Client: My target is a transcriptional regulator from Burkholderiaceae, possibly just one domain of it. Where does my 82-residue minibinder sit?

Target: MRSDSTRFRIDPTPRRADGEYMAHARISANRADGSEYDVHMSGDLAGFELREDAIDYAKGWAQQWLHARFG

Starting binder: SERVSDALDEGFWKVYDAAADIAKAHPGRDDARRAFRRAMDETEQEVLRLLGPENERIVRADWARIREALSYVFEQVLDAQS

The two are predicted to dock like this:
């Protein structure tokens, strides 16, 4: 499976936790009616001082998760 | 290979797109889970038939991971319909 399918969505929005940004990824897939179901929730991955670093980490993690399962 | 990835992708979406209808057809959660497992099993066999025996090991390994994702999806489908 191609991990870059247009039907998958990666939401890399960090969680705020006491002075840091926690990398977190929500991976979902679209349905025909425009709604979606979550395919996977990473849980907390790693903490970062900079929001952009948490986002980059979560994106990379989710892309790897999809690749490992869907090629 | 690209052929293996494409076949697994088509299999995943076939089962994913069927999930809501399967849940609707089976009001009991255990019956719904059994029906969904059968759909996943049948689709795995279709993929194995399509790709031939030389790909069996990689297909079974990758499909096991796909089952995990589809099962997570299906529990949400059941919760949404309860």
């Amino acid at each position: 499976m191609r991990s870059d399918s247009t039907r998958f969505r990666i939401d890399p929005t960090p969680r705020r936790a006491d002075g840091e940004y926690m990398a977190h990824a929500r991976i979902s897939a679209n349905r025909a009616d425009g709604s979606e179901y979550d395919v996977h929730m990473s849980g907390d991955l790693a903490g970062f001082e900079l929001r952009e670093d948490a986002i980059d980490y979560a994106k990379g993690w989710a892309q790897q998760w999809l690749h490992a399962r869907f090629g | 290979s690209e052929r293996v990835s494409d076949a697994l992708d088509e299999g995943f979406w076939k089962v994913y797109d069927a999930a809501a209808d399967i849940a609707k057809a089976h009001p009991g959660r255990d019956d719904a889970r059994r029906a969904f497992r059968r759909a996943m099993d049948e689709t795995e066999q279709e993929v194995l038939r399509l790709l031939g025996p030389e790909n069996e090991r990689i297909v079974r390994a990758d499909w096991a991971r796909i089952r995990e994702a589809l099962s997570y999806v299906f529990e949400q489908v059941l919760d949404a319909q309860s």

Consultant: Its first and third helices cover target strand residues, including Phe8, Ala29, Arg31 and Tyr37 through Met41, and a target helix bearing Arg69 and Phe70. All structures and binding effects here are computed, not measured. Each round is compared with the parent, the best design so far.

Client: What does Asp9Val do?

Consultant: Binder Asp9, in the first helix, has no stable partner. Predicted affinity rises sharply, and Val9 joins the parent. Valine meets target Phe70, probably suiting that ring better than a charge does. Binder Trp13 gains target Arg31, and binder Asp17 moves its salt bridge from target Arg7 to Arg31.

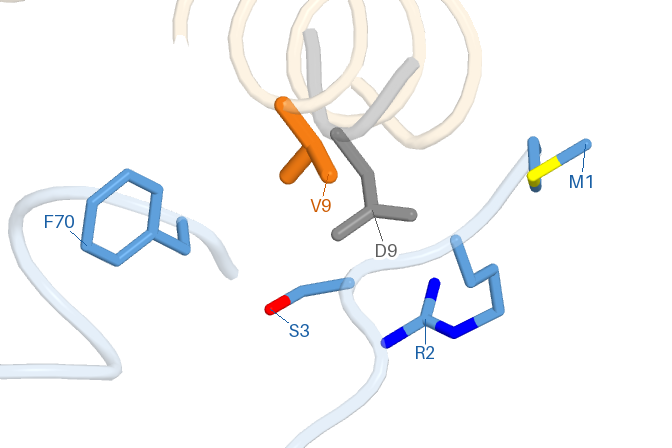
Asp9Val near target Arg2 and Phe70, with the old side chain gray, the new one orange and target residues blue. Dashes in these pictures mark polar contacts in a single prediction; a bond that most other predictions lack is treated as absent in the text.

Client: And Ser5Tyr?

Consultant: Binder Ser5, a turn earlier, grazes target Met1, Phe70 and Gly71. Predicted affinity falls steeply. Tyrosine does lie against target Phe70 and Gly71, so contacts alone don't explain the loss; the ring may be too bulky here.

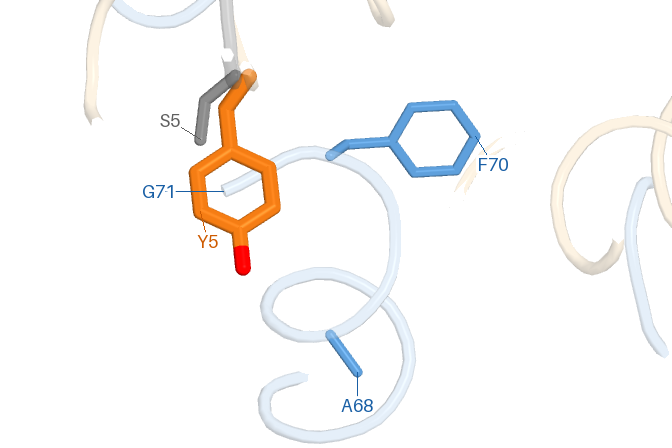
Ser5Tyr beside target Ala68, Phe70 and Gly71.

Client: What about Trp13Ala?

Consultant: From the first helix, binder Trp13 spans target Arg7, Phe8, Ala29 and Arg31. There is a large fall in predicted affinity, and the binder cannot be placed reliably. A methyl group presumably leaves that broad surface uncovered.

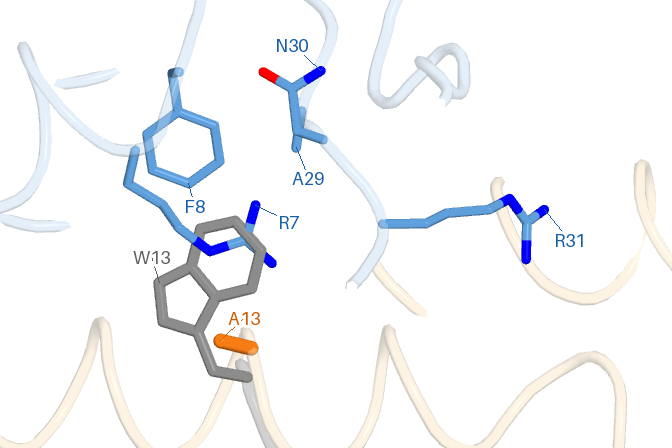
Trp13Ala with target Arg7, Phe8, Ala29 and Arg31.

Client: How does Tyr72Leu fare?

Consultant: Binder Tyr72, in the third helix, lies along the target strand from Asp38 to Met41. Predicted affinity falls heavily, leaving the binding geometry uncertain. Leucine is hydrophobic but may lack the reach and flat face this strand needs.

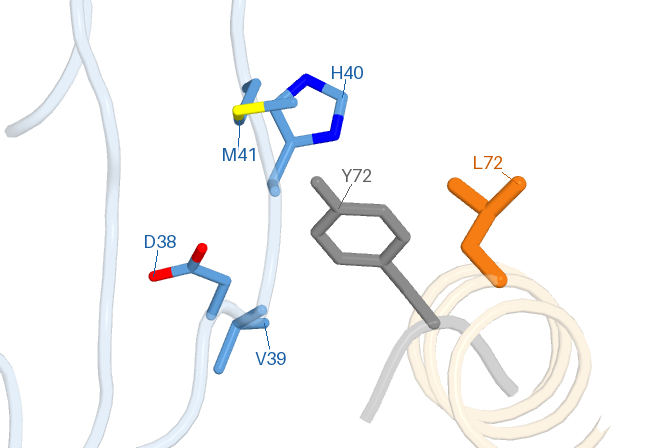
Tyr72Leu against target Asp38 through Met41.

Client: What happens with Glu2Asp?

Consultant: Binder Glu2, at the start of the first helix, forms a salt bridge with target Arg2. Predicted affinity is about unchanged, so the parent stays. The shorter aspartate loses the bridge, suggesting that this pairing contributes little.

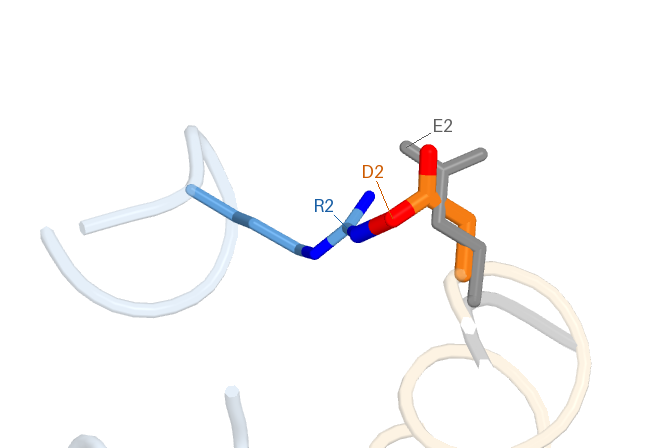
Glu2Asp and target Arg2.

Client: And Tyr16Leu?

Consultant: Binder Tyr16, in the first helix, rests against target Ala29, Arg31 and Tyr37 and hydrogen-bonds to the Ala29 backbone. Predicted affinity falls far below the parent's. Leucine keeps only target Arg31, and binder Gln76 loses target Tyr37. Removing the ring and hydroxyl together likely costs both packing and polar anchoring.

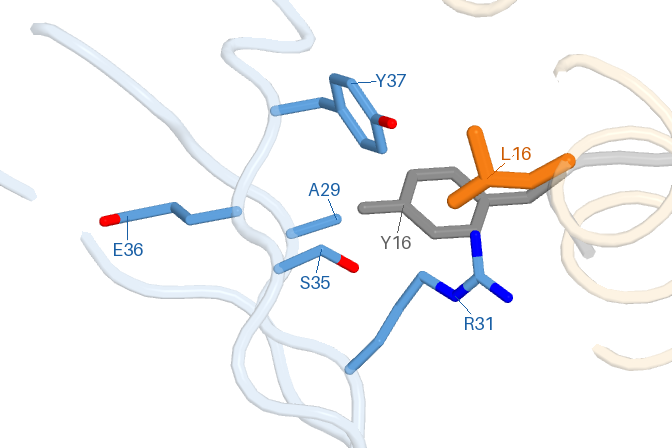
Tyr16Leu among target Ala29, Arg31 and Tyr37.

Client: What comes of Phe12Gln?

Consultant: Binder Phe12, in the first helix, touches two target rings, Phe8 and Phe70. Predicted affinity falls sharply, with no dependable model of the complex. A polar amide is probably a poor match for this oily patch.

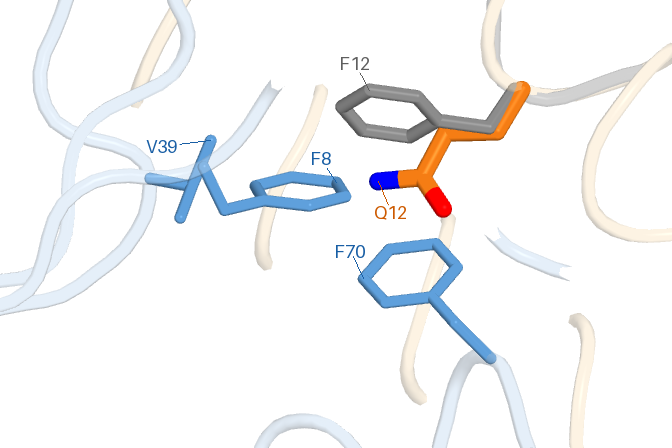
Phe12Gln laid onto the parent's pose, near target Phe8, Val39 and Phe70.

Client: How about Tyr72Ser?

Consultant: This again replaces the binder ring covering target Asp38 through Met41. The fall in predicted affinity is large, and the placement is unresolved. Taken with leucine, serine suggests that neither hydrophobicity nor a hydroxyl alone replaces tyrosine.

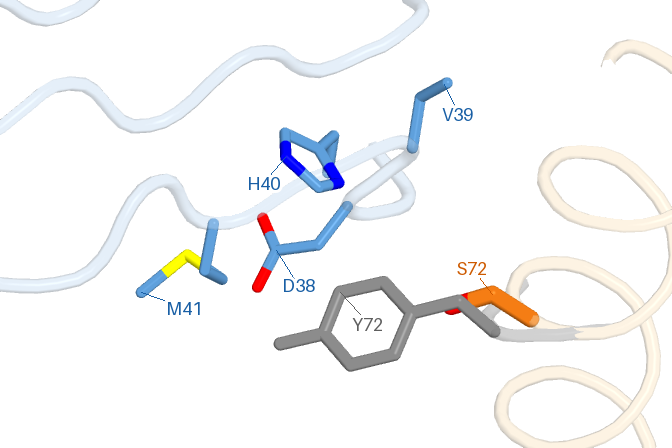
Tyr72Ser alongside target Asp38, Val39, His40 and Met41.

Client: What does Val73Met do?

Consultant: Binder Val73, in the third helix, nestles against target Tyr37 and Val39. Predicted affinity falls. Methionine keeps Tyr37 but loses Val39, and new contacts elsewhere, including binder Ala69 with target Trp65, do not compensate. Compact, branched valine may fit better than a long, flexible chain.

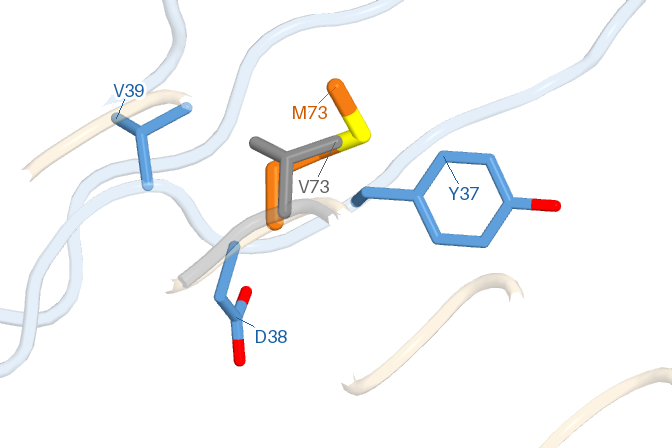
Val73Met near target Tyr37, Asp38 and Val39.

Client: And Trp13Asp?

Consultant: The parent's tryptophan covers target Arg7, Phe8, Ala29 and Arg31. Predicted affinity falls steeply, and no trustworthy arrangement emerges. Aspartate could in principle pair with the arginines, but charge apparently cannot replace the broad ring system.

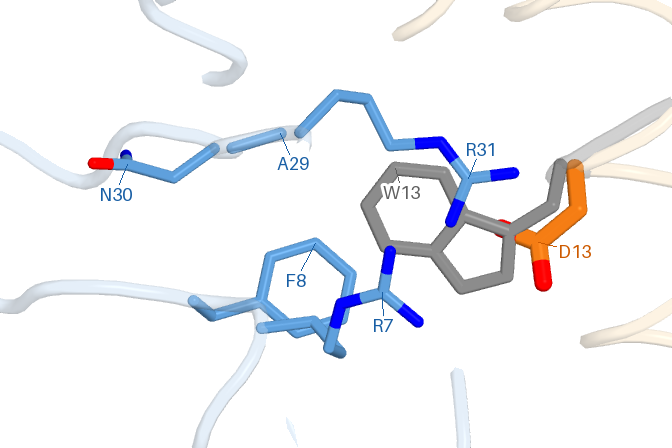
Trp13Asp laid onto the parent's pose, with target Arg7, Phe8, Ala29 and Arg31.

Client: What about Phe12Leu?

Consultant: Binder Phe12 contacts target Phe8 and Phe70 in the parent. This substitution brings a large fall in predicted affinity and leaves the docking uncertain. Since leucine fares poorly like glutamine, the position seems to need aromatic size or shape beyond simple hydrophobicity.

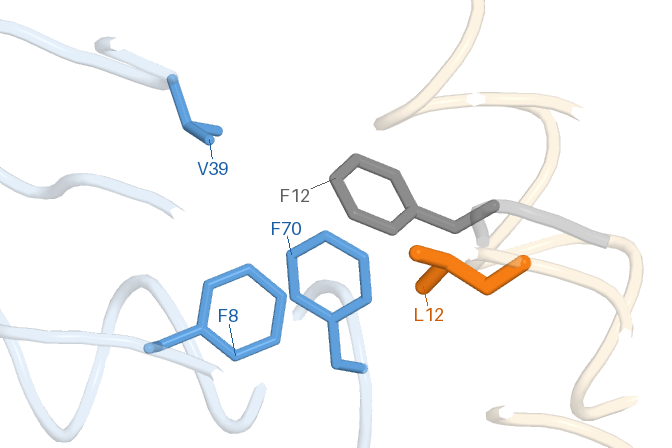
Phe12Leu beside target Phe8, Val39 and Phe70.

Client: How does Asp62Lys fare?

Consultant: Binder Asp62, in the third helix, makes no lasting contact with the target. Predicted affinity rises, and Lys62 is carried forward with Val9. Lysine hydrogen-bonds to the backbone of target His67 and Ala68. Carbonyl oxygens exposed at a helix end suit a positive amine, which may explain the gain. Elsewhere, binder Ser5 gains a hydrogen bond to the target Phe70 backbone, binder Tyr16 gains one to target Ser35, and binder Phe12 reaches target Ala29.

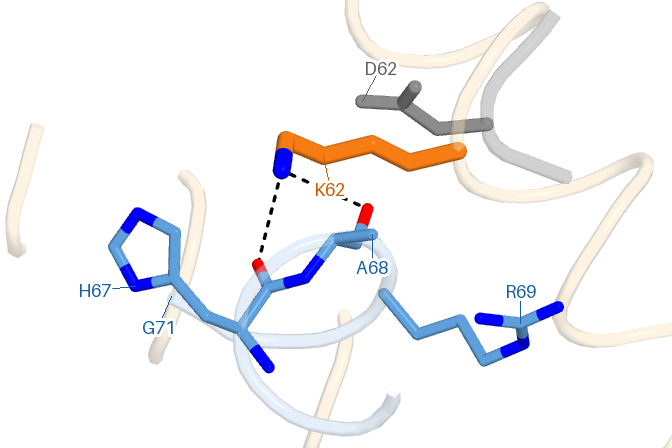
Asp62Lys with target His67, Ala68, Arg69 and Gly71.

Client: What happens with Ala20Pro?

Consultant: Binder Ala20, in the first helix, lacks a consistent target partner. Predicted affinity holds about level, and the parent keeps alanine. Proline touches target Arg31, but binder Trp13 loses that residue and binder Tyr16 loses its bond to target Ser35. Gains and losses may cancel.

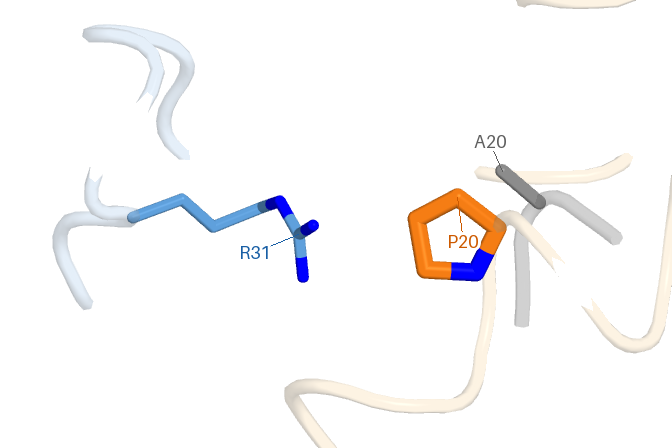
Ala20Pro next to target Arg31.

Client: And Ser5Asn?

Consultant: Binder Ser5 now hydrogen-bonds to the backbone of target Phe70 and Gly71. Predicted affinity hardly moves, so serine stays. Asparagine leans on those residues instead, while binder Lys62 loses its bond to target His67. The position seems to tolerate a modest polar side chain, though not tyrosine's bulk.

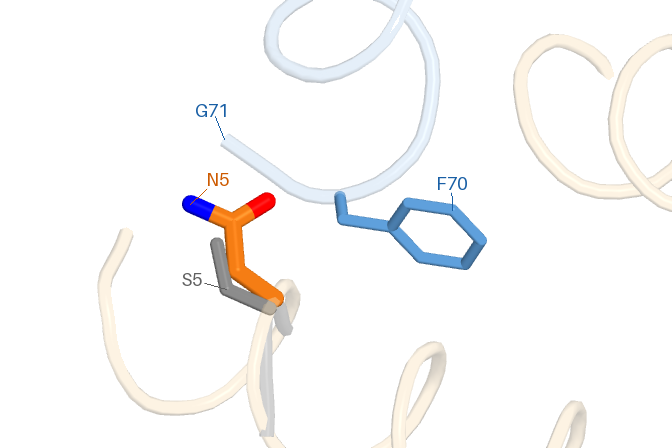
Ser5Asn near target Phe70 and Gly71.

Client: What does Phe12Tyr do?

Consultant: In this parent, binder Phe12 contacts target Phe8, Ala29, Val39 and Phe70. Predicted affinity rises, and Tyr12 is kept. The binder shifts, leaving tyrosine against only target Phe70. Binder Val9 gains target Thr6 and Phe8, and binder Trp13 hydrogen-bonds to target Thr6 while losing Arg7. Binder Tyr16 gives up packing against target Ala29 and Arg31. Tyrosine preserves the ring that glutamine and leucine lack, and its benefit may come from reseating the interface.

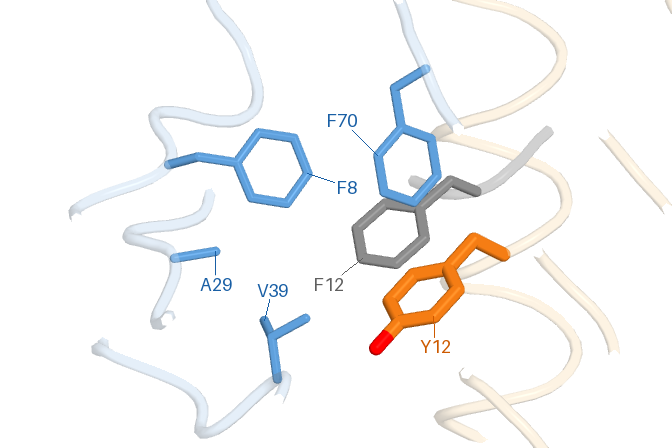
Phe12Tyr among target Phe8, Ala29, Val39 and Phe70.

Client: How about Trp13Phe?

Consultant: Binder Trp13 now touches target Thr6, Ala29, Arg31 and Tyr37, with a hydrogen bond to Thr6. Predicted affinity falls sharply. Phenylalanine contacts target Arg7, Phe8, Ala29 and Tyr37 but cannot make that bond, and a new salt bridge from binder Glu10 to target Arg7 does not compensate. Together with alanine and aspartate, this suggests a need for tryptophan's full size, perhaps also its ring NH.

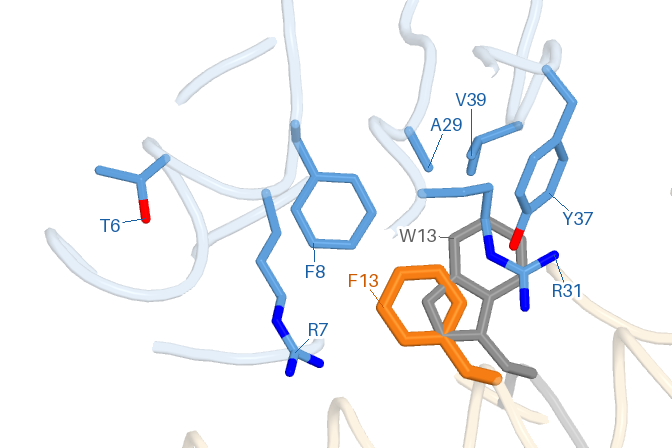
Trp13Phe with target Thr6, Arg7, Phe8, Ala29, Arg31 and Tyr37.

Client: Which design ranks highest overall?

Consultant: The one carrying Asp9Val/Phe12Tyr/Asp62Lys. Its predicted affinity is far above the starting binder's, and its interface is modelled with confidence.

Its sequence: SERVSDALVEGYWKVYDAAADIAKAHPGRDDARRAFRRAMDETEQEVLRLLGPENERIVRAKWARIREALSYVFEQVLDAQS

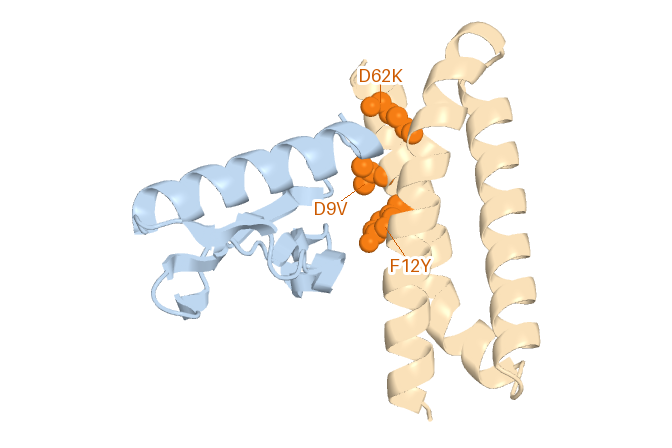
The whole final complex, with the target pale blue, the binder pale orange and the Asp9Val/Phe12Tyr/Asp62Lys side chains as orange spheres.

Client: So what does this target want from a binder?

Consultant: The predictions favor a hydrophobic, largely aromatic face on the binder's first helix. That means valine at 9 against target Thr6, Phe8 and Phe70, and an aromatic ring at 12, preferably tyrosine, against target Phe70. It also means tryptophan at 13 across the target strands, and tyrosine at 16, which in the best design meets target Tyr37 and the Asp38 backbone.

On the third helix, they favor lysine at 62 for the backbone at the target's helix end, tyrosine at 72 against target His40, and valine over methionine at 73. The modelled interface also pairs binder Asp17 with target Arg31 and binder Glu68 with target Arg69, though no substitution tests those salt bridges directly.

They argue against shrinking the binder's aromatic residues at 12, 13, 16 or 72, even to other hydrophobic side chains, and against a bulky ring at 5, where a small polar residue suffices. An added contact alone does not ensure higher predicted affinity, so each substitution is best judged across the whole interface.